User: Which surface of the target, a virion structural protein, does this antibody Fv cover?
Target sequence: MSDSFQKQLLSGSTSGIGIPINATTSGSANTIHTAHPTNLHECWIAFCNNSANDVLVTLAIGGTGSTNLIPLTIPAGRGLVPVINGLVYTGSVAIKAWAATTGAIVAYGFVNEIVTI
Starting heavy and light variable domains: VH: DVQLQESGPSLVKPSQTLSLTCSVTGDTSRYLGWSWIRKFPGNRLEYMGYVFVDGQTSYNPSLKSRISITRDTSKNQYYLDLNSVTTEDTATYYCANVGLSYWGQGTLVTVSA VL: DIVLTQSPATLSVTPGNSVSLSCRASQSVKTYLHWYQQKSHESPRLLIKFASELQSGIPSRFSGSGSGTDFTLSINSVETEDFGMYFCQQDLQLPLTFGGGTKLEIK

Predicted starting complex, target first:
Amino acid sequence: MSDSFQKQLLSGSTSGIGIPINATTSGSANTIHTAHPTNLHECWIAFCNNSANDVLVTLAIGGTGSTNLIPLTIPAGRGLVPVINGLVYTGSVAIKAWAATTGAIVAYGFVNEIVTI
Amino acid sequence: DVQLQESGPSLVKPSQTLSLTCSVTGDTSRYLGWSWIRKFPGNRLEYMGYVFVDGQTSYNPSLKSRISITRDTSKNQYYLDLNSVTTEDTATYYCANVGLSYWGQGTLVTVSA
Amino acid sequence: DIVLTQSPATLSVTPGNSVSLSCRASQSVKTYLHWYQQKSHESPRLLIKFASELQSGIPSRFSGSGSGTDFTLSINSVETEDFGMYFCQQDLQLPLTFGGGTKLEIK
């Protein structure tokens, strides 16, 4: 038996285009990616800040409780800022985000799907 | 590779709890977890749920609070409990890895008064 | 739940001829569609994963195609050991679901 490797789009994107993070609250958080139910998803995600000011973005992974949150400030004018760098998820874990400023943050990335047995 | 074997009673009375054991032999180190699937008379397959090696579970909503899947990783045994059974729970029960590539041979459980 | 509808329910074929089995999903499953064979008194056996990838140890007369909602399992030159039940299964989302099956039988 062997693992196989297949690149996938983020589930929140249709053709690899950016996923706007327009939500400003945890209850309305935008879904960037939902991991496969049983395969492993190695996730690579970056944010771009299209505004003139630094923006606080909160990632929520697998829930919105305090232990699920990763707050980060995304600087203006820096292009693609890596925020998830090859972390692995499964079990239909959802990666969601909201931003302090609507209309500023766009998510980009991809997933390597590792089919496990 | 691994081999899976289901065991447990073949006859259960209505309202009782159906309890089955999946015993796994071989090198389990690469496996994320284990699943239970059942096949009803008439060849309909139903995915029941899984347990990951870290204890995380997922259950088919159709079984709701009736199902519990647990594990004893030191014994490589994985357990299915299905509460409050009816004759509609009569089926052949299989365990498998979560990738559904290795299946046990199945065990027929009949629910009858 | 994602419903998988298989057709035909029964398919009679003379060994040596080729057949195609259909599976239709109630919503897109992308390529997360897998095919299983189950012979009488045996457990299911994985044939095709991800719509078209032949599982190790499966004869090359089996092939799969499709994506989204419409999928086909093809058996070129059916052999006597191929008779039995065939199921499609999706794992795009929970709960994982199976099709109702196609019985392949000797004509």

Advisor: It covers the target's loop from His36 to Thr38, a second loop at Thr90 and Gly91, and the C-terminal stretch from Glu113 to Ile117. Numbering is sequential along each chain, and antibody residues carry the label heavy or light. Every structure and binding outcome here is computed, with nothing measured.

User: Is the variant with heavy Tyr31→His and light Tyr32→Leu a worse binder than the parent sequence?

Advisor: Yes, it is predicted to bind far worse. In the parent, heavy Tyr31 rests on target Ile117, while light Tyr32 lies against target His36 and Glu113 and hydrogen-bonds to the latter. Leucine cannot make that bond, but the variant has no reliable pose, and either substitution could be responsible.

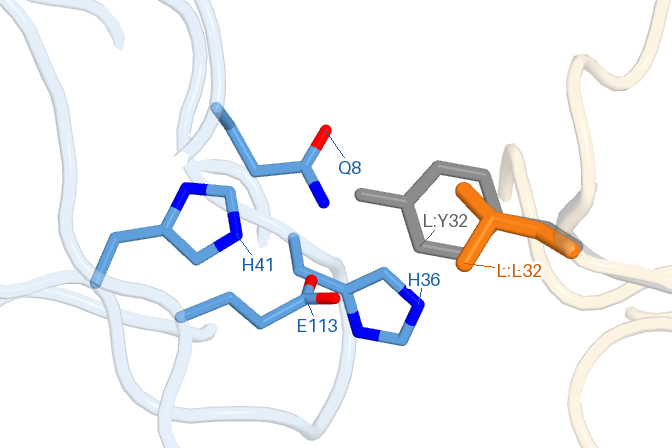
Light Tyr32→Leu overlaid on the parent's pose near target His36 and Glu113, with the old side chain gray, the new one orange and target residues blue. Here and below, any dashes link polar atoms that lie close in one sampled model; the text goes by what most predictions agree on, which may be fewer bonds.

User: If we make heavy Tyr31→Phe, Phe52→Leu and Val98→Ala with light Leu92→Gln, do we lose affinity?

Advisor: Yes, predicted affinity falls, and the pose becomes uncertain. In the parent, these heavy residues cover target Ile117, the Thr90–Gly91 loop and Thr38, respectively, while light Leu92 grazes target Pro37. Smaller side chains may leave gaps, though the effects cannot be separated.

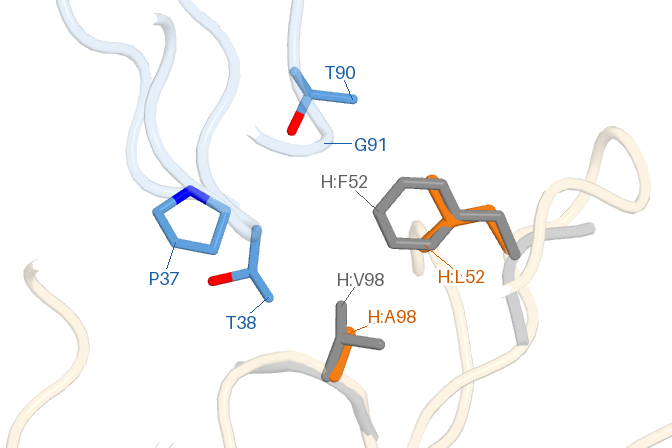
Heavy Phe52→Leu and Val98→Ala beside target Thr38, Thr90 and Gly91.

User: Sort heavy Arg30→Tyr into a bin: stronger binder, weaker binder or no change.

Advisor: Weaker binder, by a large predicted margin. Heavy Arg30 only brushes target Ile117, and tyrosine yields no dependable pose. Losing the positive charge may matter, but so light a contact does not explain the drop.

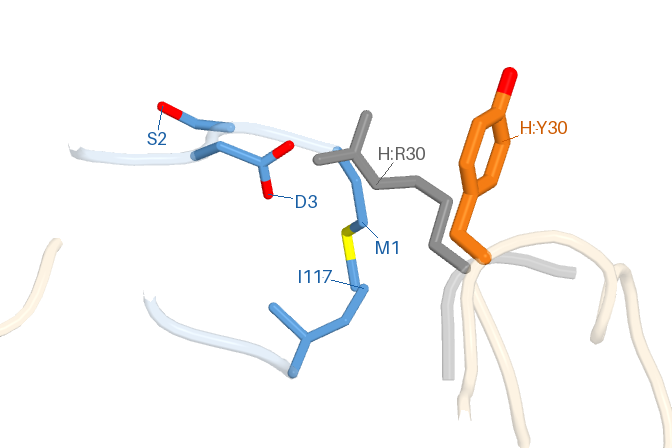
Heavy Arg30→Tyr near target Met1, Asp3 and Ile117.

User: Is the light Gln93→Asn version a better binder than the parent sequence?

Advisor: No, they are predicted to be on par, and the parent stays. Both amides just skim target Pro37, so shortening this CDR-L3 side chain apparently costs little.

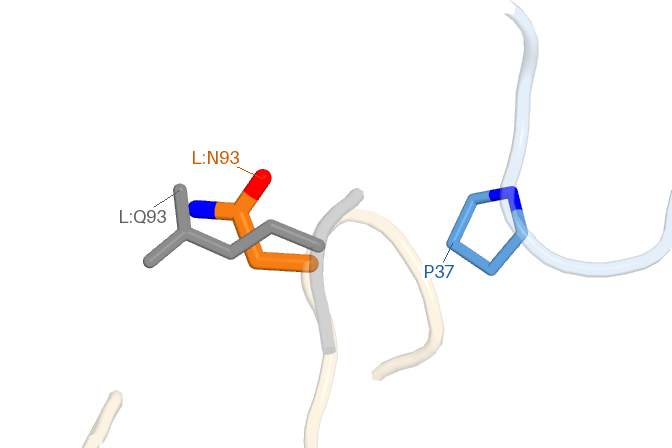
Light Gln93→Asn next to target Pro37.

User: Does light Asp91→Ile make the binder worse?

Advisor: Yes, it is expected to bind far worse. Light Asp91 sits against target His36 and hydrogen-bonds to it through its own backbone. Isoleucine has the same backbone atoms yet gives no convincing pose, suggesting that a branched, nonpolar side chain fits poorly here.

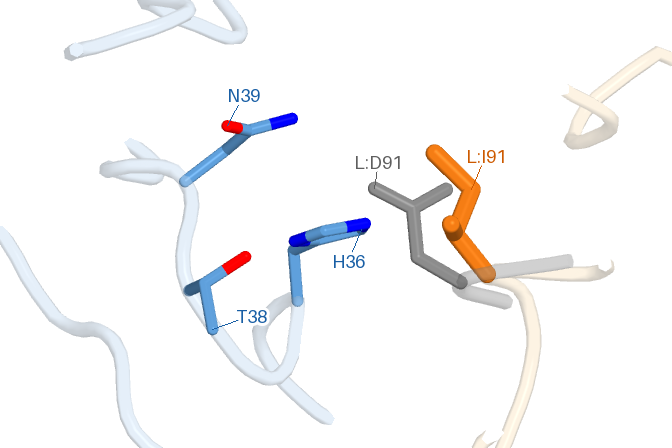
Light Asp91→Ile overlaid on the parent's pose near target His36, Thr38 and Asn39.

User: Do we lose affinity with heavy Tyr31→Thr, Tyr50→Leu and Tyr102→Ser plus light Leu94→Phe?

Advisor: No, predicted affinity is about the same, and the parent is retained. Heavy Tyr50 hydrogen-bonds to the backbone of target Pro37 and leans on Thr38, whereas leucine hardly reaches Thr38. Heavy Thr31 replaces packing on target Ile117 with a hydrogen bond to its backbone. Light Phe94 keeps the contact with target Pro37, light Leu96 joins it, and heavy position 102 remains uninvolved. Gains may offset losses.

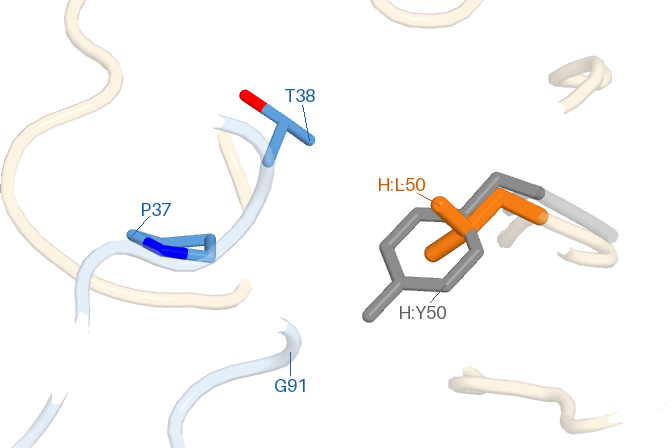
Heavy Tyr50→Leu beside target Pro37, Thr38 and Gly91.

User: Is heavy Phe52→Leu on its own stronger, weaker or no change?

Advisor: Much weaker, according to the prediction, with no settled pose. The phenylalanine lies over target Thr90 and Gly91. Glycine exposes flat backbone, which a ring probably covers better than leucine can. This substitution could account for the earlier loss in the group containing it, although that drop is smaller.

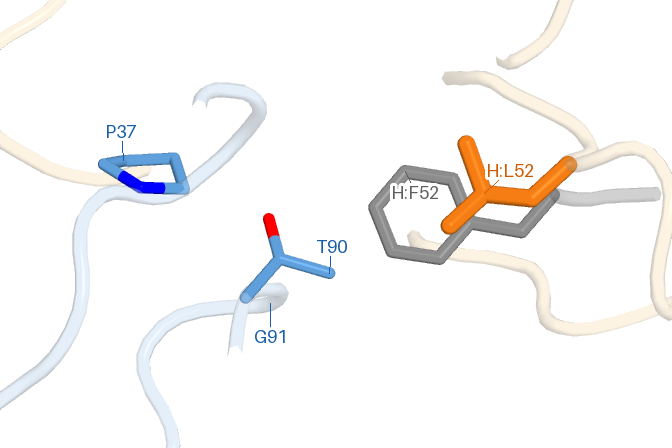
Heavy Phe52→Leu near target Pro37, Thr90 and Gly91.

User: Is light Leu92→Pro better than the parent sequence?

Advisor: No, it is a far poorer binder in the prediction, and cannot be placed reliably. Light Leu92 scarcely meets target Pro37, so lost contact explains little. Proline restricts the backbone and may distort CDR-L3 beside the hydrogen bond from light Asp91.

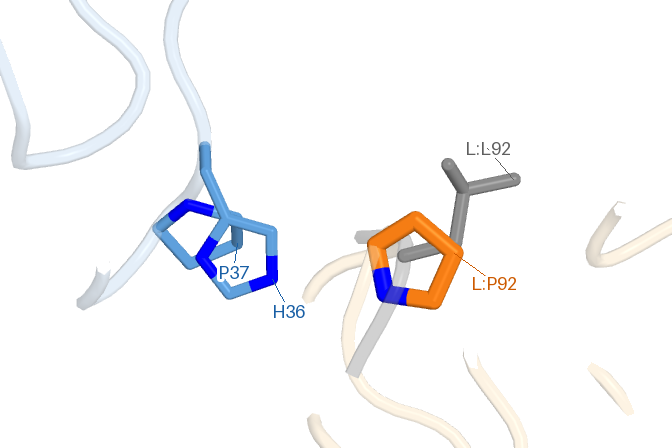
Light Leu92→Pro overlaid on the parent's pose near target His36 and Pro37.

User: Is binding worse after heavy Leu32→Trp, Asn97→Glu and Gly99→Ser with light Leu94→Tyr?

Advisor: Yes, predicted binding is far worse, without a trustworthy pose. In the parent, heavy Leu32 lightly borders target Thr38, Leu40, Thr90, Thr116 and Ile117. Heavy Asn97 presses on target Ile117, heavy Gly99 grazes that same tail, and light Leu94 covers target Pro37. Every replacement is larger, so crowding is plausible, but none can be singled out.

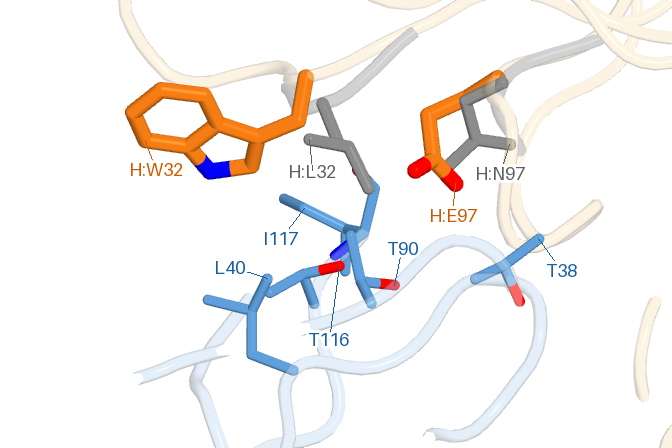
Heavy Leu32→Trp and Asn97→Glu overlaid on the parent's pose near target Thr38, Leu40 and Ile117.

User: Would heavy Tyr50→Gly, Asn97→Leu, Val98→Leu and Tyr102→Asn cost us affinity?

Advisor: Yes, computed affinity falls sharply, and no clear pose emerges. Glycine removes the ring that meets target Pro37 and Thr38. Heavy Asn97 and Val98, which contact target Ile117 and Thr38, change too, while heavy Tyr102 has no stable contact to lose. The blame could lie with any of them.

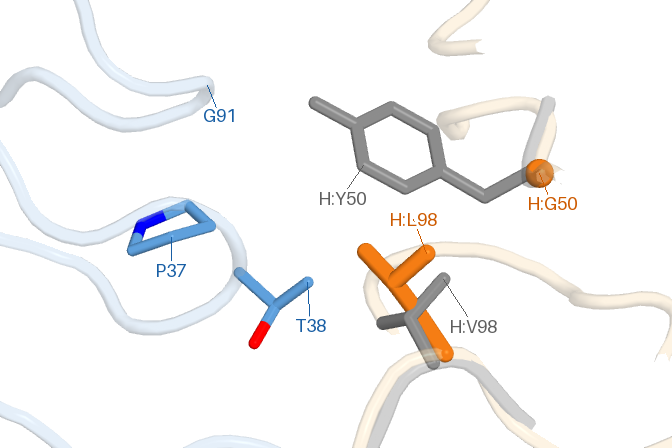
Heavy Tyr50→Gly and Val98→Leu overlaid on the parent's pose near target Pro37, Thr38 and Gly91.

User: Which bin does light Leu94→Tyr alone belong in: stronger, weaker or unchanged?

Advisor: Weaker, and the predicted loss is large. Leucine nestles against target Pro37, while tyrosine leaves the pose unresolved. Phenylalanine is tolerated here alongside other substitutions, so the hydroxyl may be the trouble, rather than the ring.

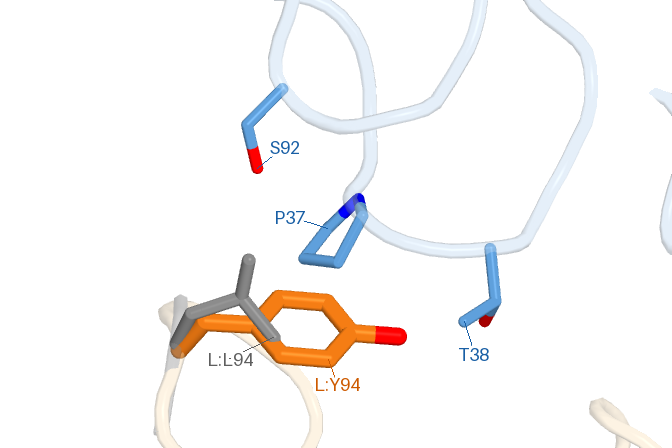
Light Leu94→Tyr overlaid on the parent's pose near target Pro37, Thr38 and Ser92.

User: Is the version with light Asp91→Gln and Leu96→Phe a better binder?

Advisor: Yes, it is predicted to be better, and becomes the parent sequence. Light Gln91 keeps the backbone hydrogen bond to target His36, though the packing there fades. Light Phe96 reaches target Pro37 and Thr38, where leucine has no lasting contact. Heavy Phe52 also meets target Thr38, and light Tyr32 adds a hydrogen bond to target Gln8. The ring plausibly fills a gap, but the pair shares the credit.

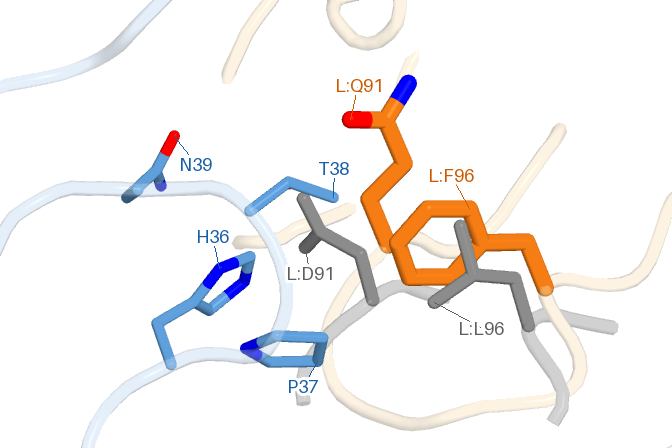
Light Asp91→Gln and Leu96→Phe along target His36 to Asn39.

User: Do heavy Val53→Asn, Val98→Leu and Gly99→Gln with light Gln55→Tyr make it worse?

Advisor: No, it is modelled to bind better, and all of them carry forward. Where glycine only grazes the target's tail, heavy Gln99 packs against Ile117 and hydrogen-bonds to target Asn39 and the Thr38 backbone. Light Tyr55 and heavy Ser101 newly contact target Ile117, while heavy Tyr31 and Asn97 leave it. Heavy Leu98 stays on target Thr38, heavy Phe52 lets go of it, and heavy position 53 remains outside the interface. The longer reach of glutamine and tyrosine may help, though neither is isolated.

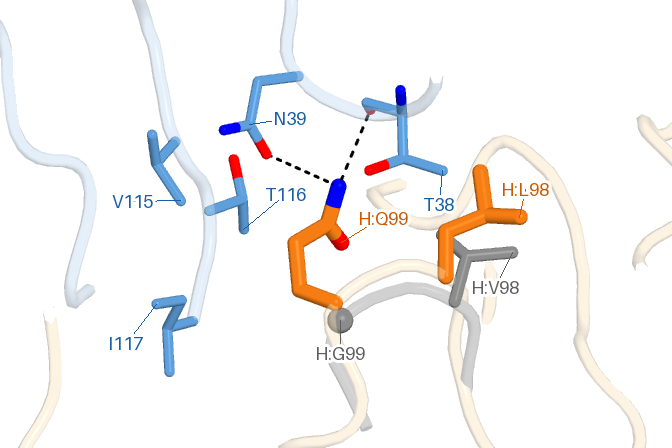
Heavy Gly99→Gln and Val98→Leu near target Thr38, Asn39 and Ile117.

User: If we make heavy Phe52→Trp with light Tyr32→Trp, Phe50→Asn and Phe96→Trp, does affinity drop?

Advisor: Yes, it drops steeply in the prediction, and the pose is indeterminate. The parent's rings cover, in that order, target Thr90 and Gly91, His36 and Glu113, Val115, and Pro37 and Thr38. Tryptophans may overfill their sites, one removes the hydroxyl suited to bonding target Gln8 and Glu113, and asparagine is a poor partner for valine. Their separate effects are unknown.

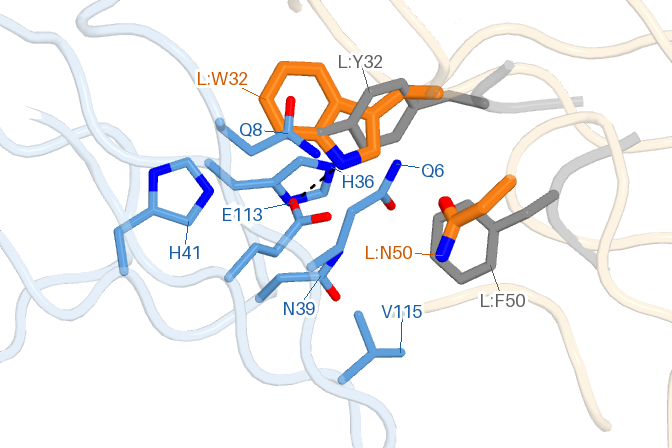
Light Tyr32→Trp and Phe50→Asn near target Gln8, His36, Glu113 and Val115.

User: Would you class light Phe96→Met as stronger, weaker or no change?

Advisor: Weaker, as computed. Methionine retains the contact with target Thr38 but loses Pro37. Aromatic faces stack well against proline, and a flexible chain seems an incomplete substitute.

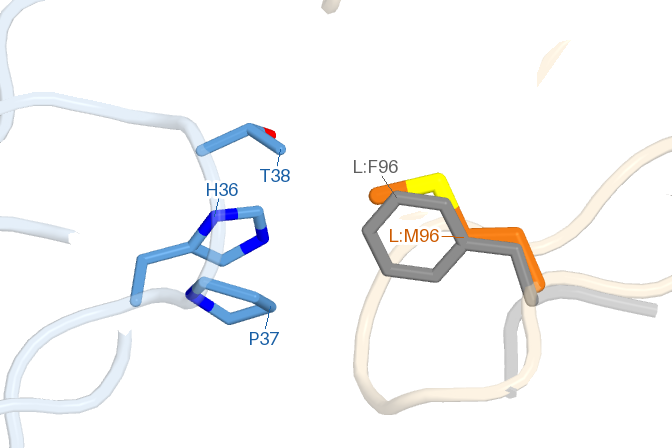
Light Phe96→Met beside target His36, Pro37 and Thr38.

User: Is heavy Ser101→Ala a better binder than the parent sequence?

Advisor: Yes, it is the better binder by prediction, and becomes the new parent. Both side chains sit against target Ile117, whose hydrocarbon probably favors a methyl over a hydroxyl. Farther away, light Lys49 and Glu53 gain hydrogen bonds to target Ser4, while heavy Arg30 gives up the parent's contact with target Met1 and salt bridge to Asp3. That rearrangement may also contribute.

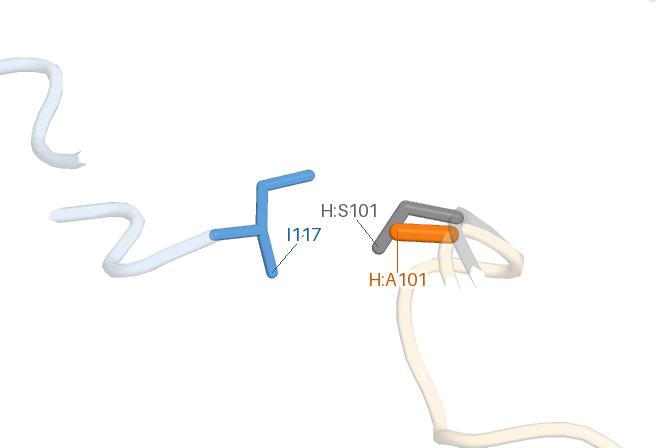
Heavy Ser101→Ala beside target Ile117.

User: Is it a worse binder with heavy Tyr50→Lys and Phe52→Asn plus light Lys49→Gly and Tyr55→Ala?

Advisor: Yes, modelled binding is far worse. Heavy Lys50 still lies on target Thr38, but heavy Asn52 abandons Thr90 and Gly91. Light Gly49 and Ala55 both lose target Ile117, the alanine merely brushing Met1, and the light chain's bonds to target Ser4 disappear. Heavy Arg30 regains target Asp3, heavy Leu32 meets target Leu40, and heavy Gln99 bonds to target Asn39, but these gains apparently cannot replace the combined loss of packing.

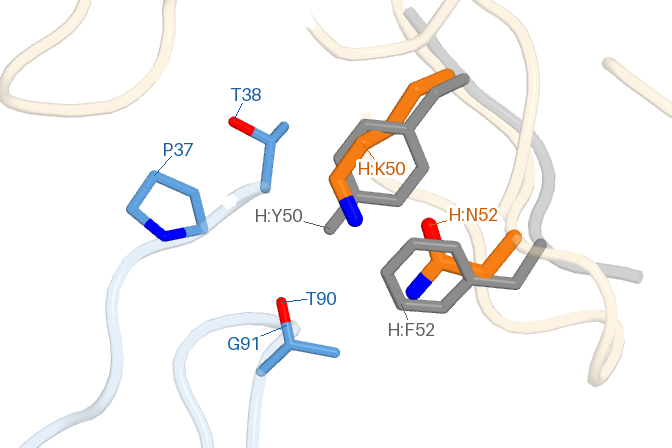
Heavy Tyr50→Lys and Phe52→Asn near target Pro37, Thr38, Thr90 and Gly91.

User: Do we lose affinity with light Phe96→Ile?

Advisor: Yes, expected affinity falls a long way. Isoleucine holds neither target Pro37 nor Thr38, and the bonds to target Ser4 vanish, although light Gln91 bonds to target Thr38 and heavy Arg30 returns to target Met1 and Asp3. Together with methionine's partial contact, this suggests the position needs reach and a flat face.

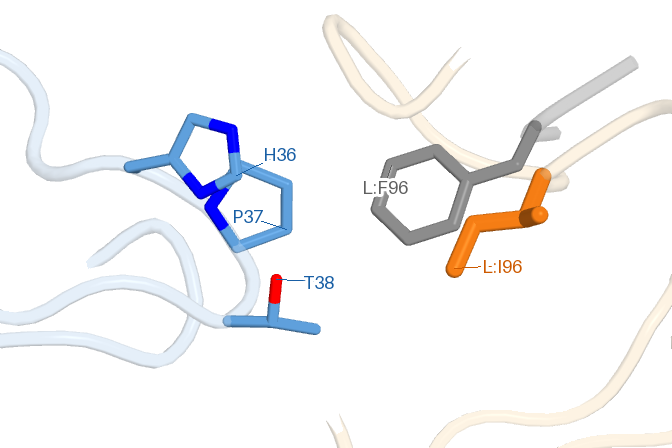
Light Phe96→Ile near target His36, Pro37 and Thr38.

User: Which design is best overall?

Advisor: The one combining heavy Val53→Asn, Val98→Leu, Gly99→Gln and Ser101→Ala with light Gln55→Tyr, Asp91→Gln and Leu96→Phe. It is predicted to bind far better than the start, with moderate confidence in the interface.
Its sequences are: VH: DVQLQESGPSLVKPSQTLSLTCSVTGDTSRYLGWSWIRKFPGNRLEYMGYVFNDGQTSYNPSLKSRISITRDTSKNQYYLDLNSVTTEDTATYYCANLQLAYWGQGTLVTVSA VL: DIVLTQSPATLSVTPGNSVSLSCRASQSVKTYLHWYQQKSHESPRLLIKFASELYSGIPSRFSGSGSGTDFTLSINSVETEDFGMYFCQQQLQLPFTFGGGTKLEIK

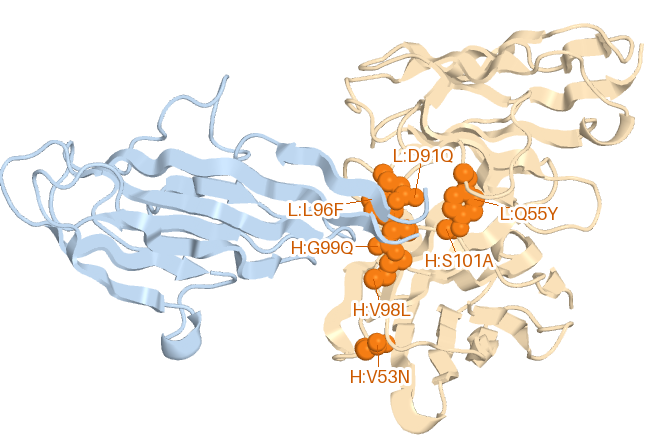
The final complex, with the target pale blue, the binder pale orange and side chains that differ from the start as orange spheres.

User: What does this target want from a binder?

Advisor: The predictions favor phenylalanine at light 96 over target Pro37 and Thr38, and at heavy 52 over target Thr90 and Gly91. Light Leu94, heavy Tyr50 and heavy Leu98 add nonpolar cover on the Pro37–Thr38 loop. Target Ile117 appears to suit a small nonpolar residue at heavy 101, with light Tyr55, light Lys49 and heavy Gln99 around it, while light Phe50 covers target Val115.

The favored design also supplies hydrogen bonds: heavy Gln99 to the target's Thr38 backbone, light Tyr32 to target Gln8 and Glu113, light Lys49 and Glu53 to target Ser4, and the backbone of a polar light 91 to target His36. Many of these preferences rest on contacts or grouped substitutions. The clearest predicted liabilities, each seen alone, are leucine at heavy 52, tyrosine at heavy 30 or light 94, isoleucine at light 91, proline at light 92, and isoleucine or methionine at light 96.